Side-chain swaps in a minibinder against a KTSC domain protein

A tyrosine near the end of the chain marked this site on a KTSC domain-containing protein from Rhodobacterales. It lay in a loop, alongside a helix and strands bearing nonpolar side chains.

Target sequence: MAYHSENGQEFLGLRSRSNGCHQVIYDSALGQRILFDIKDPKANLRAIDEALREGVESRNVLAGLLKALNRRNIDFEYPS

Starting binder, 75 residues: GSASARSFTPEEERIVRAAAERLGGRIARLFYRTMRAFRAIAGPSESSRDWFLRELKDVVREFSPNAEEILRELA

All structures and binding changes here were computed by a model, and none was measured. The binder met the target with its second and third helices. Each mutant was built on the reference, the best design up to that point, and compared with it. Swapped residues are always the binder's, and the partners they touch are the target's.

The first mutant was R36E/A37E, in the second helix, where Arg36 had grazed Tyr78 and Ala37 had rested against it. On this prediction, the pair would make binding much weaker. No reliable pose emerged, perhaps because two carboxylates suited this largely nonpolar patch poorly.

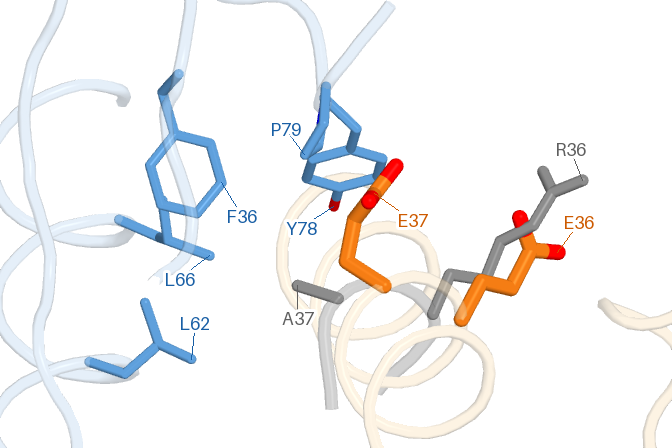
R36E/A37E laid onto the earlier pose near target Leu62 and Tyr78, with old side chains gray, new ones orange and target residues blue. Only one of the repeated predictions is pictured each time, with dashes for its possible hydrogen bonds; the text counts only contacts that most of the models share.

In R33Y/A37I, Arg33 had lain against Phe76 and hydrogen-bonded with it and Tyr78, the partner of Ala37. The mutant's predicted engagement with the target intensified, and it became the reference. Tyr33 leaned on Tyr78, while Ile37 reached Ile34, Phe36, Leu62 and Pro79. Filling that hydrophobic hollow plausibly helped, though neither swap was tested alone.

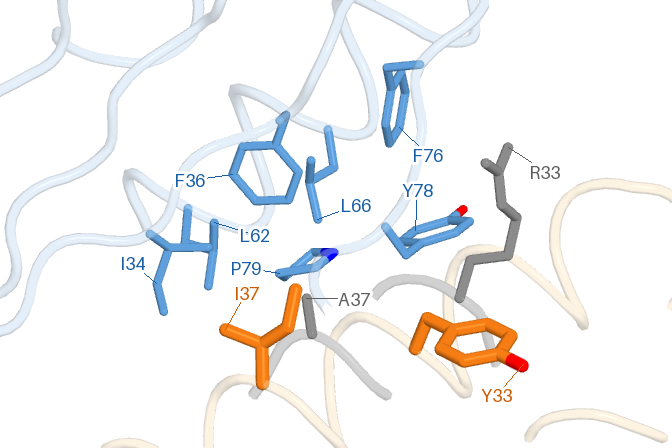
R33Y/A37I with target Ile34, Phe36, Leu62 and Tyr78.

F38H/E55K replaced Phe38, which touched Asn60 and Leu62, and third-helix Glu55, which hydrogen-bonded to Asn60. Scoring placed its predicted binding far below the reference. The model could not place it with confidence; a polar ring beside Leu62 or the charge reversal could have been responsible.

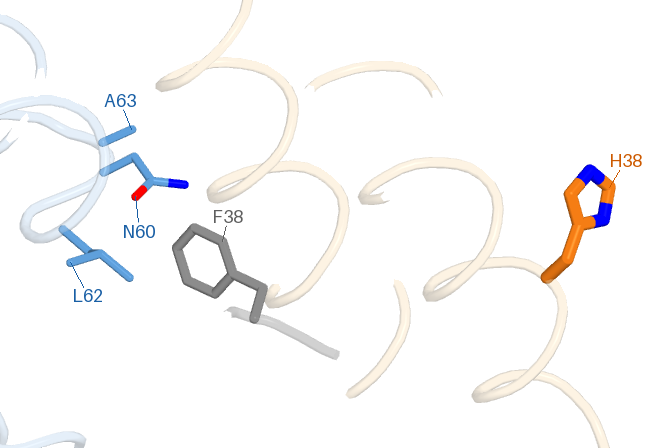
F38H laid onto the earlier pose near target Asn60, Leu62 and Ala63.

V59I/E62Q changed the third helix, where both old residues met Ala63 and Glu62 also touched Gly64 and made a backbone hydrogen bond with Lys67. The short version: likely much worse binding. The packing partners stayed, and Gln62 bonded to the Asn60 backbone instead of Lys67, too little change to explain the drop.

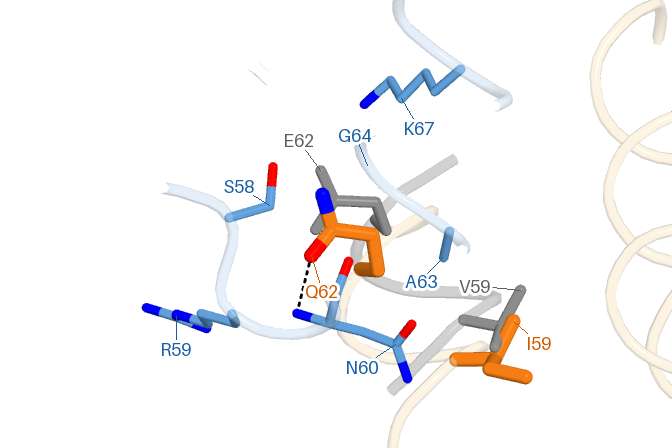
V59I/E62Q with target Asn60, Ala63, Gly64 and Lys67.

L30Y/I41V altered both ends of the second helix's contact strip. Leu30 had touched Leu66, Asn70 and Tyr78, and Ile41 had touched Gln32 and Ile34. The model expected far weaker binding. Tyr30 met Asn70 and Phe76, and Val41 kept only Gln32. The ring may have been too bulky there.

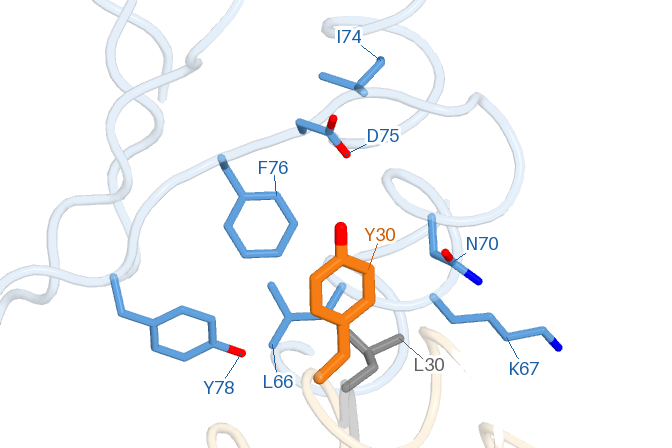
L30Y with target Leu66, Asn70, Phe76 and Tyr78.

Y33P/I37K replaced the tyrosine on Tyr78 and the isoleucine in the hollow. Computed engagement faded sharply, leaving no trustworthy pose. Proline tends to break helices and burying lysine is costly, so either could have sufficed.

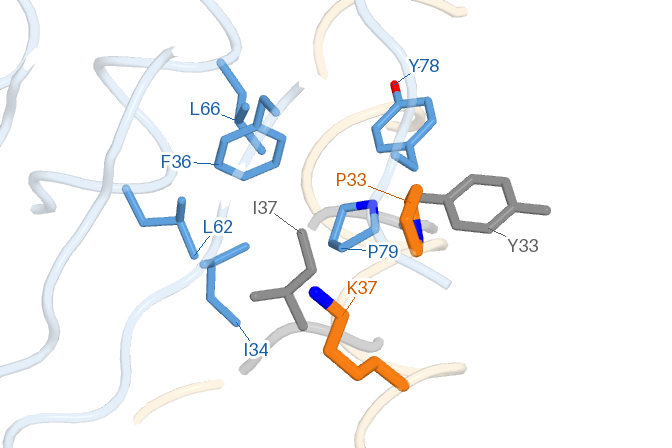
Y33P/I37K laid onto the earlier pose near target Phe36, Leu62 and Tyr78.

I41V/E62S shortened the side chains facing Gln32 and Ile34 on the strands and Ala63 and Gly64 on the helix. Its predicted binding fell below the reference. Val41 kept its partners and added Ser28, while Ser62 retained only the Lys67 backbone bond. The binder's Thr34 and Val59 also lost helix contacts, suggesting looser packing.

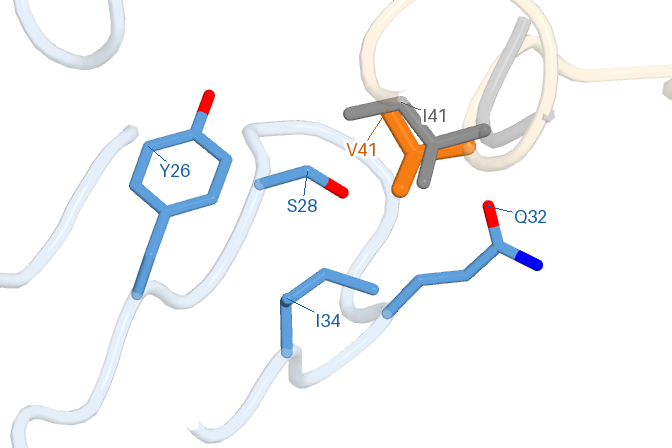
I41V with target Ser28, Gln32 and Ile34.

L30D/E62A removed the leucine beside Leu66, Asn70 and Tyr78 and the glutamate over Ala63 and Gly64. In short, binding was likely worse. Asp30 hydrogen-bonded to Asn70 and Tyr78, and Ala62 kept the Lys67 backbone bond, but this apparently did not repay the lost packing along the target helix.

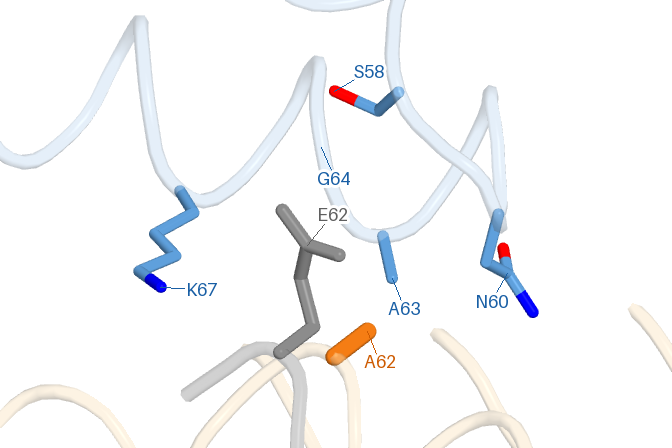
E62A with target Ala63, Gly64 and Lys67.

L30D/I41S replaced that same leucine and the isoleucine on Gln32 and Ile34. On this prediction, binding would be much weaker. Asp30 bonded only to Tyr78, and Ser41 merely brushed the target's Leu30 and Gln32. Losing nonpolar contact at both ends probably loosened the helix's hold.

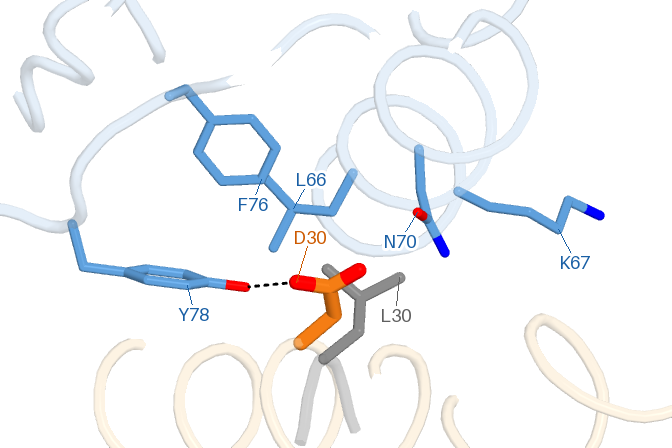
L30D with target Leu66, Asn70 and Tyr78.

L30N/E62S again changed the residues over Leu66 and Ala63. Modelled engagement grew, and this mutant became the reference. The pose shifted: Asn30 hydrogen-bonded to Asn70 and the backbones of Ile74 and Phe76, while Ser62 only skimmed Lys67. The binder's Arg26 gained a salt bridge to Asp75, and its Arg29 a bond to the Phe76 backbone. An amide both donates and accepts hydrogen bonds, which may explain its fit against this loop, although Ser62 could have contributed.

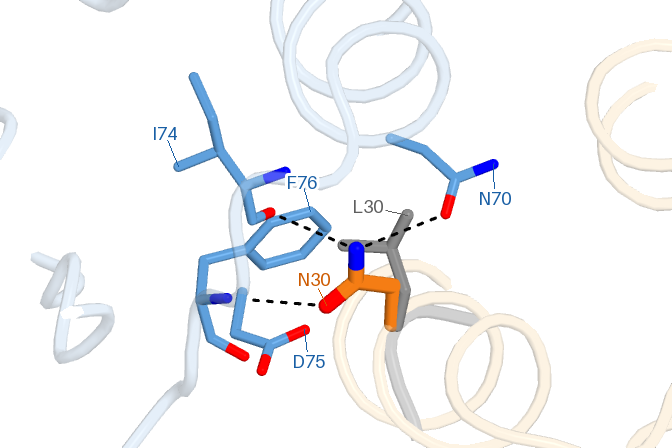
L30N, with the old binder laid onto the new pose, beside target Asn70, Ile74 and Phe76.

R6V/F63N paired a loop arginine that had no steady partner with a third-helix phenylalanine lying on Asn70. Scoring put its expected binding under the reference. Val6 stayed clear of the target, and Asn63 touched Leu66 and Lys67. The lost ring was a plausible cause, but an effect of Val6 could not be excluded.

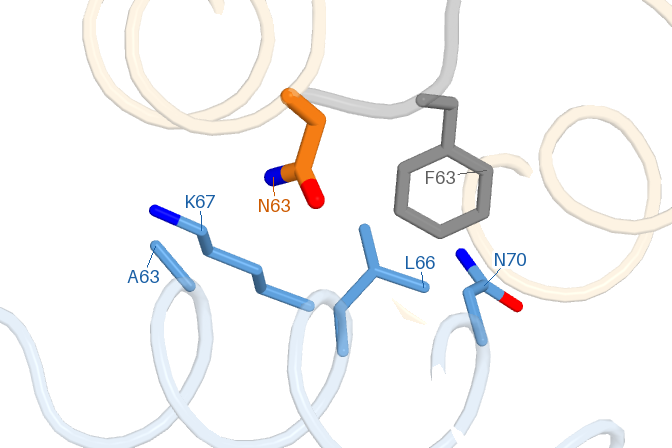
F63N with target Leu66, Lys67 and Asn70.

Y33E replaced a ring that now lay along Phe76, Glu77 and Tyr78. The short version: likely no change, so the reference stood. Glu33 still touched Phe76 and bonded to the Tyr78 backbone, perhaps offsetting repulsion from nearby Glu77.

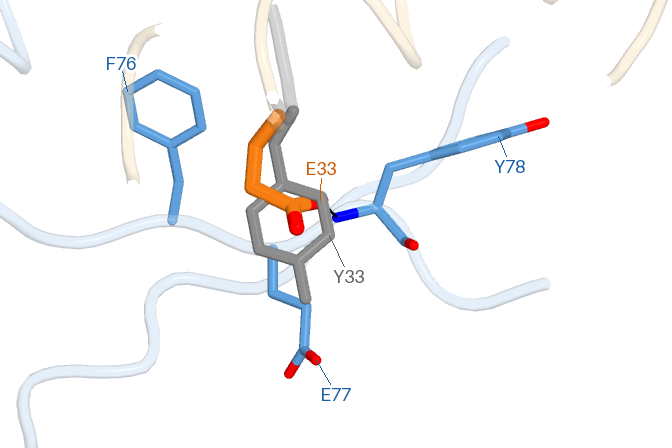
Y33E with target Phe76, Glu77 and Tyr78.

F38L changed the residue seated on Leu62, Ala63 and Leu66. This swap was predicted to strengthen binding and was carried forward. Leu38 kept the same partners, while the binder's Ile37 gained Phe76 and its Asp58 formed a salt bridge with Lys67. The smaller hydrophobe probably let the helices settle together better.

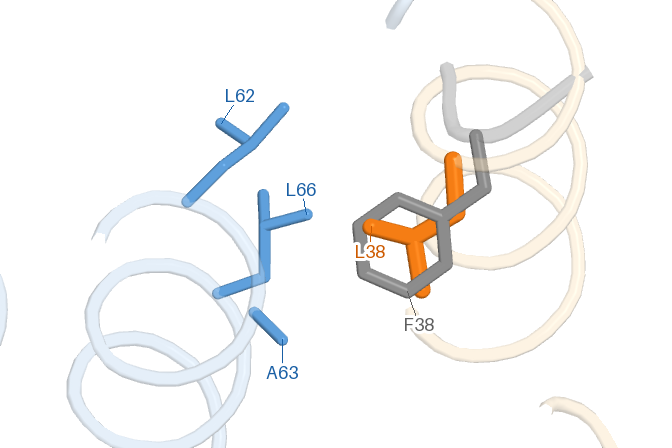
F38L with target Leu62, Ala63 and Leu66.

N30S/R36Y replaced the asparagine bonded to Asn70 and the loop, and an arginine now bonded to the Tyr78 and Ser80 backbones. Predicted engagement dropped steeply. The pose moved, Ser30 hardly reached the target, and Tyr36 found no lasting partner. Salt bridges from the binder's Arg26 and Arg29 vanished too, suggesting that the loop had been released.

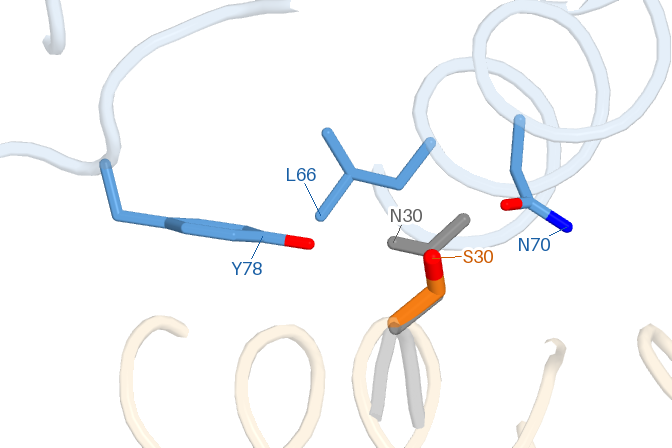
N30S, with the old binder laid onto the new pose, beside target Leu66, Asn70 and Tyr78.

N30F changed only the asparagine linking Asn70, Ile74 and Phe76. Its computed binding landed far below the reference. Phe30 touched Leu66, Asn70 and Phe76, but the pose shifted and the same salt bridges disappeared. Packing apparently could not substitute for the amide's hydrogen bonds.

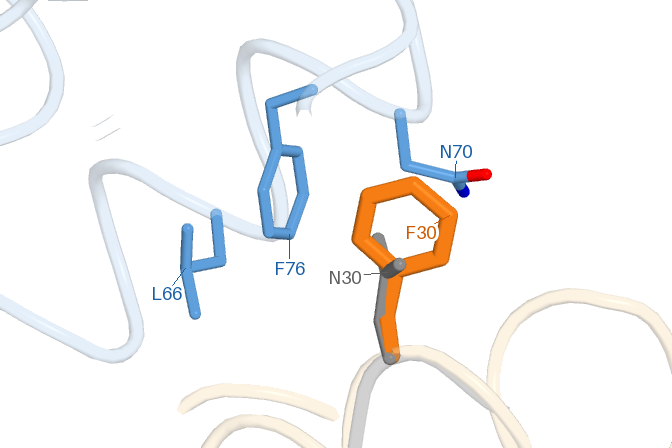
N30F, with the old binder laid onto the new pose, beside target Leu66, Asn70 and Phe76.

A28G/I41A trimmed an alanine with no steady partner and an isoleucine touching Tyr26, Gln32, Ile34 and Leu62. In brief, binding was likely better, and this became the reference. Gly28 remained out of contact, Ala41 kept only Ile34, and the binder's Ala40 gained a backbone bond with Gln32. Less bulk may have allowed a closer approach in this pose, but the contacts did not settle the cause.

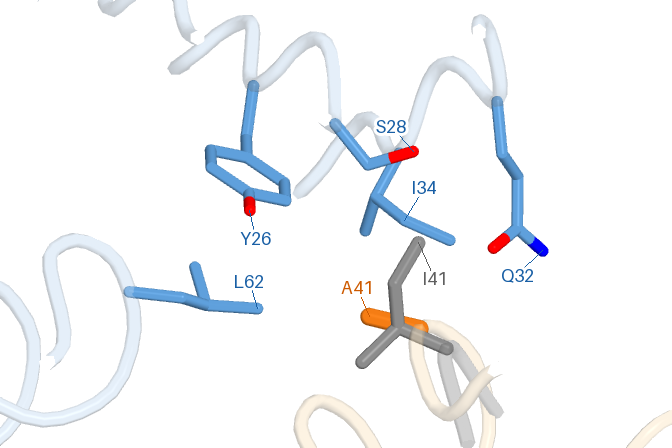
I41A with target Tyr26, Gln32, Ile34 and Leu62.

A40R lengthened that alanine, which bonded to Gln32 and touched Tyr78. On this prediction, binding would be about the same, and the swap was dropped. Arg40 kept both contacts and added Ile34, but the binder's Arg36 lost its Tyr78 backbone bond, possibly an even trade.

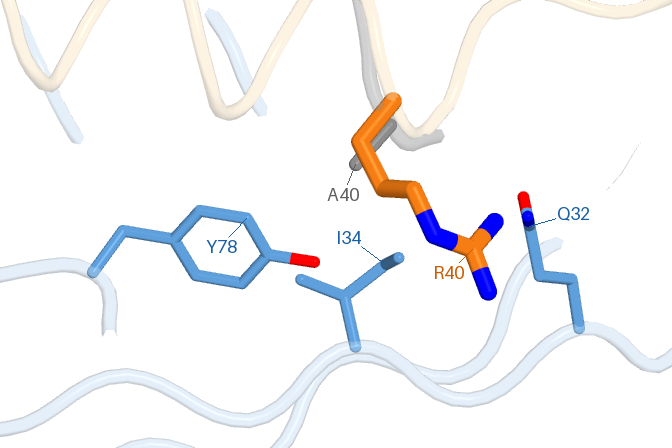
A40R with target Gln32, Ile34 and Tyr78.

N30Q/Y33R replaced the asparagine bonded to Asn70, Ile74 and Phe76 and the tyrosine along Phe76 to Tyr78. Modelled engagement weakened. Gln30 kept the backbone bonds but missed Asn70, and Arg33 touched only Phe76. The longer amide may have fitted less well, though either swap could have been responsible.

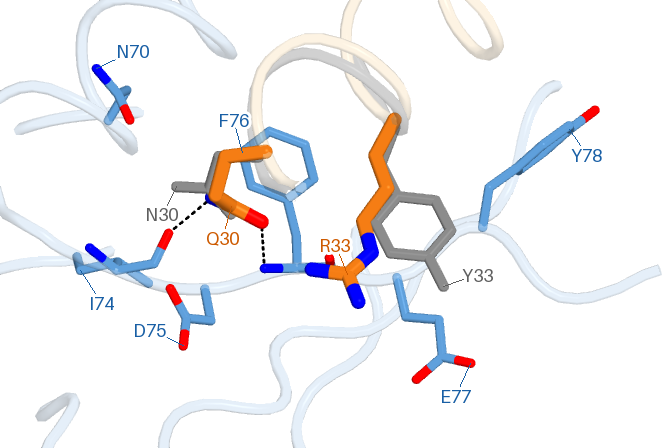
N30Q/Y33R with target Asn70, Ile74, Phe76 and Tyr78.

The best design overall carried A28G/L30N/R33Y/A37I/F38L/I41A/E62S. It was predicted to bind far better than the start, with a confidently modelled interface.

Final binder: GSASARSFTPEEERIVRAAAERLGGRIGRNFYYTMRILRAAAGPSESSRDWFLRELKDVVRSFSPNAEEILRELA

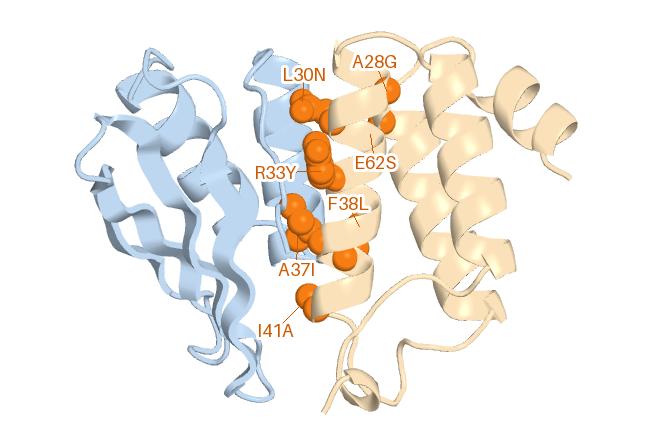
The final complex, with the target pale blue, the binder pale orange and side chains changed from the start as orange spheres.

The predictions favored a hydrophobic core with a polar anchor beside it. Binder Ile37 and Leu38 covered the target's Phe36, Leu62 and Leu66, with leucine preferred to phenylalanine at 38. Binder Asn30 held the target's Asn70 and loop backbone, supported by the binder's Arg26 on Asp75 and Arg36 on Tyr78. On the third helix, Asp58 and Phe63 met the target's Lys67. Binder position 33 accepted tyrosine or glutamate, position 40 alanine or arginine, and small residues sufficed at 41 and 62 in the final pose. The predictions argued against aromatic rings at 30 and, on the evidence of paired swaps only, against charge at 37, histidine at 38 and proline within the second helix.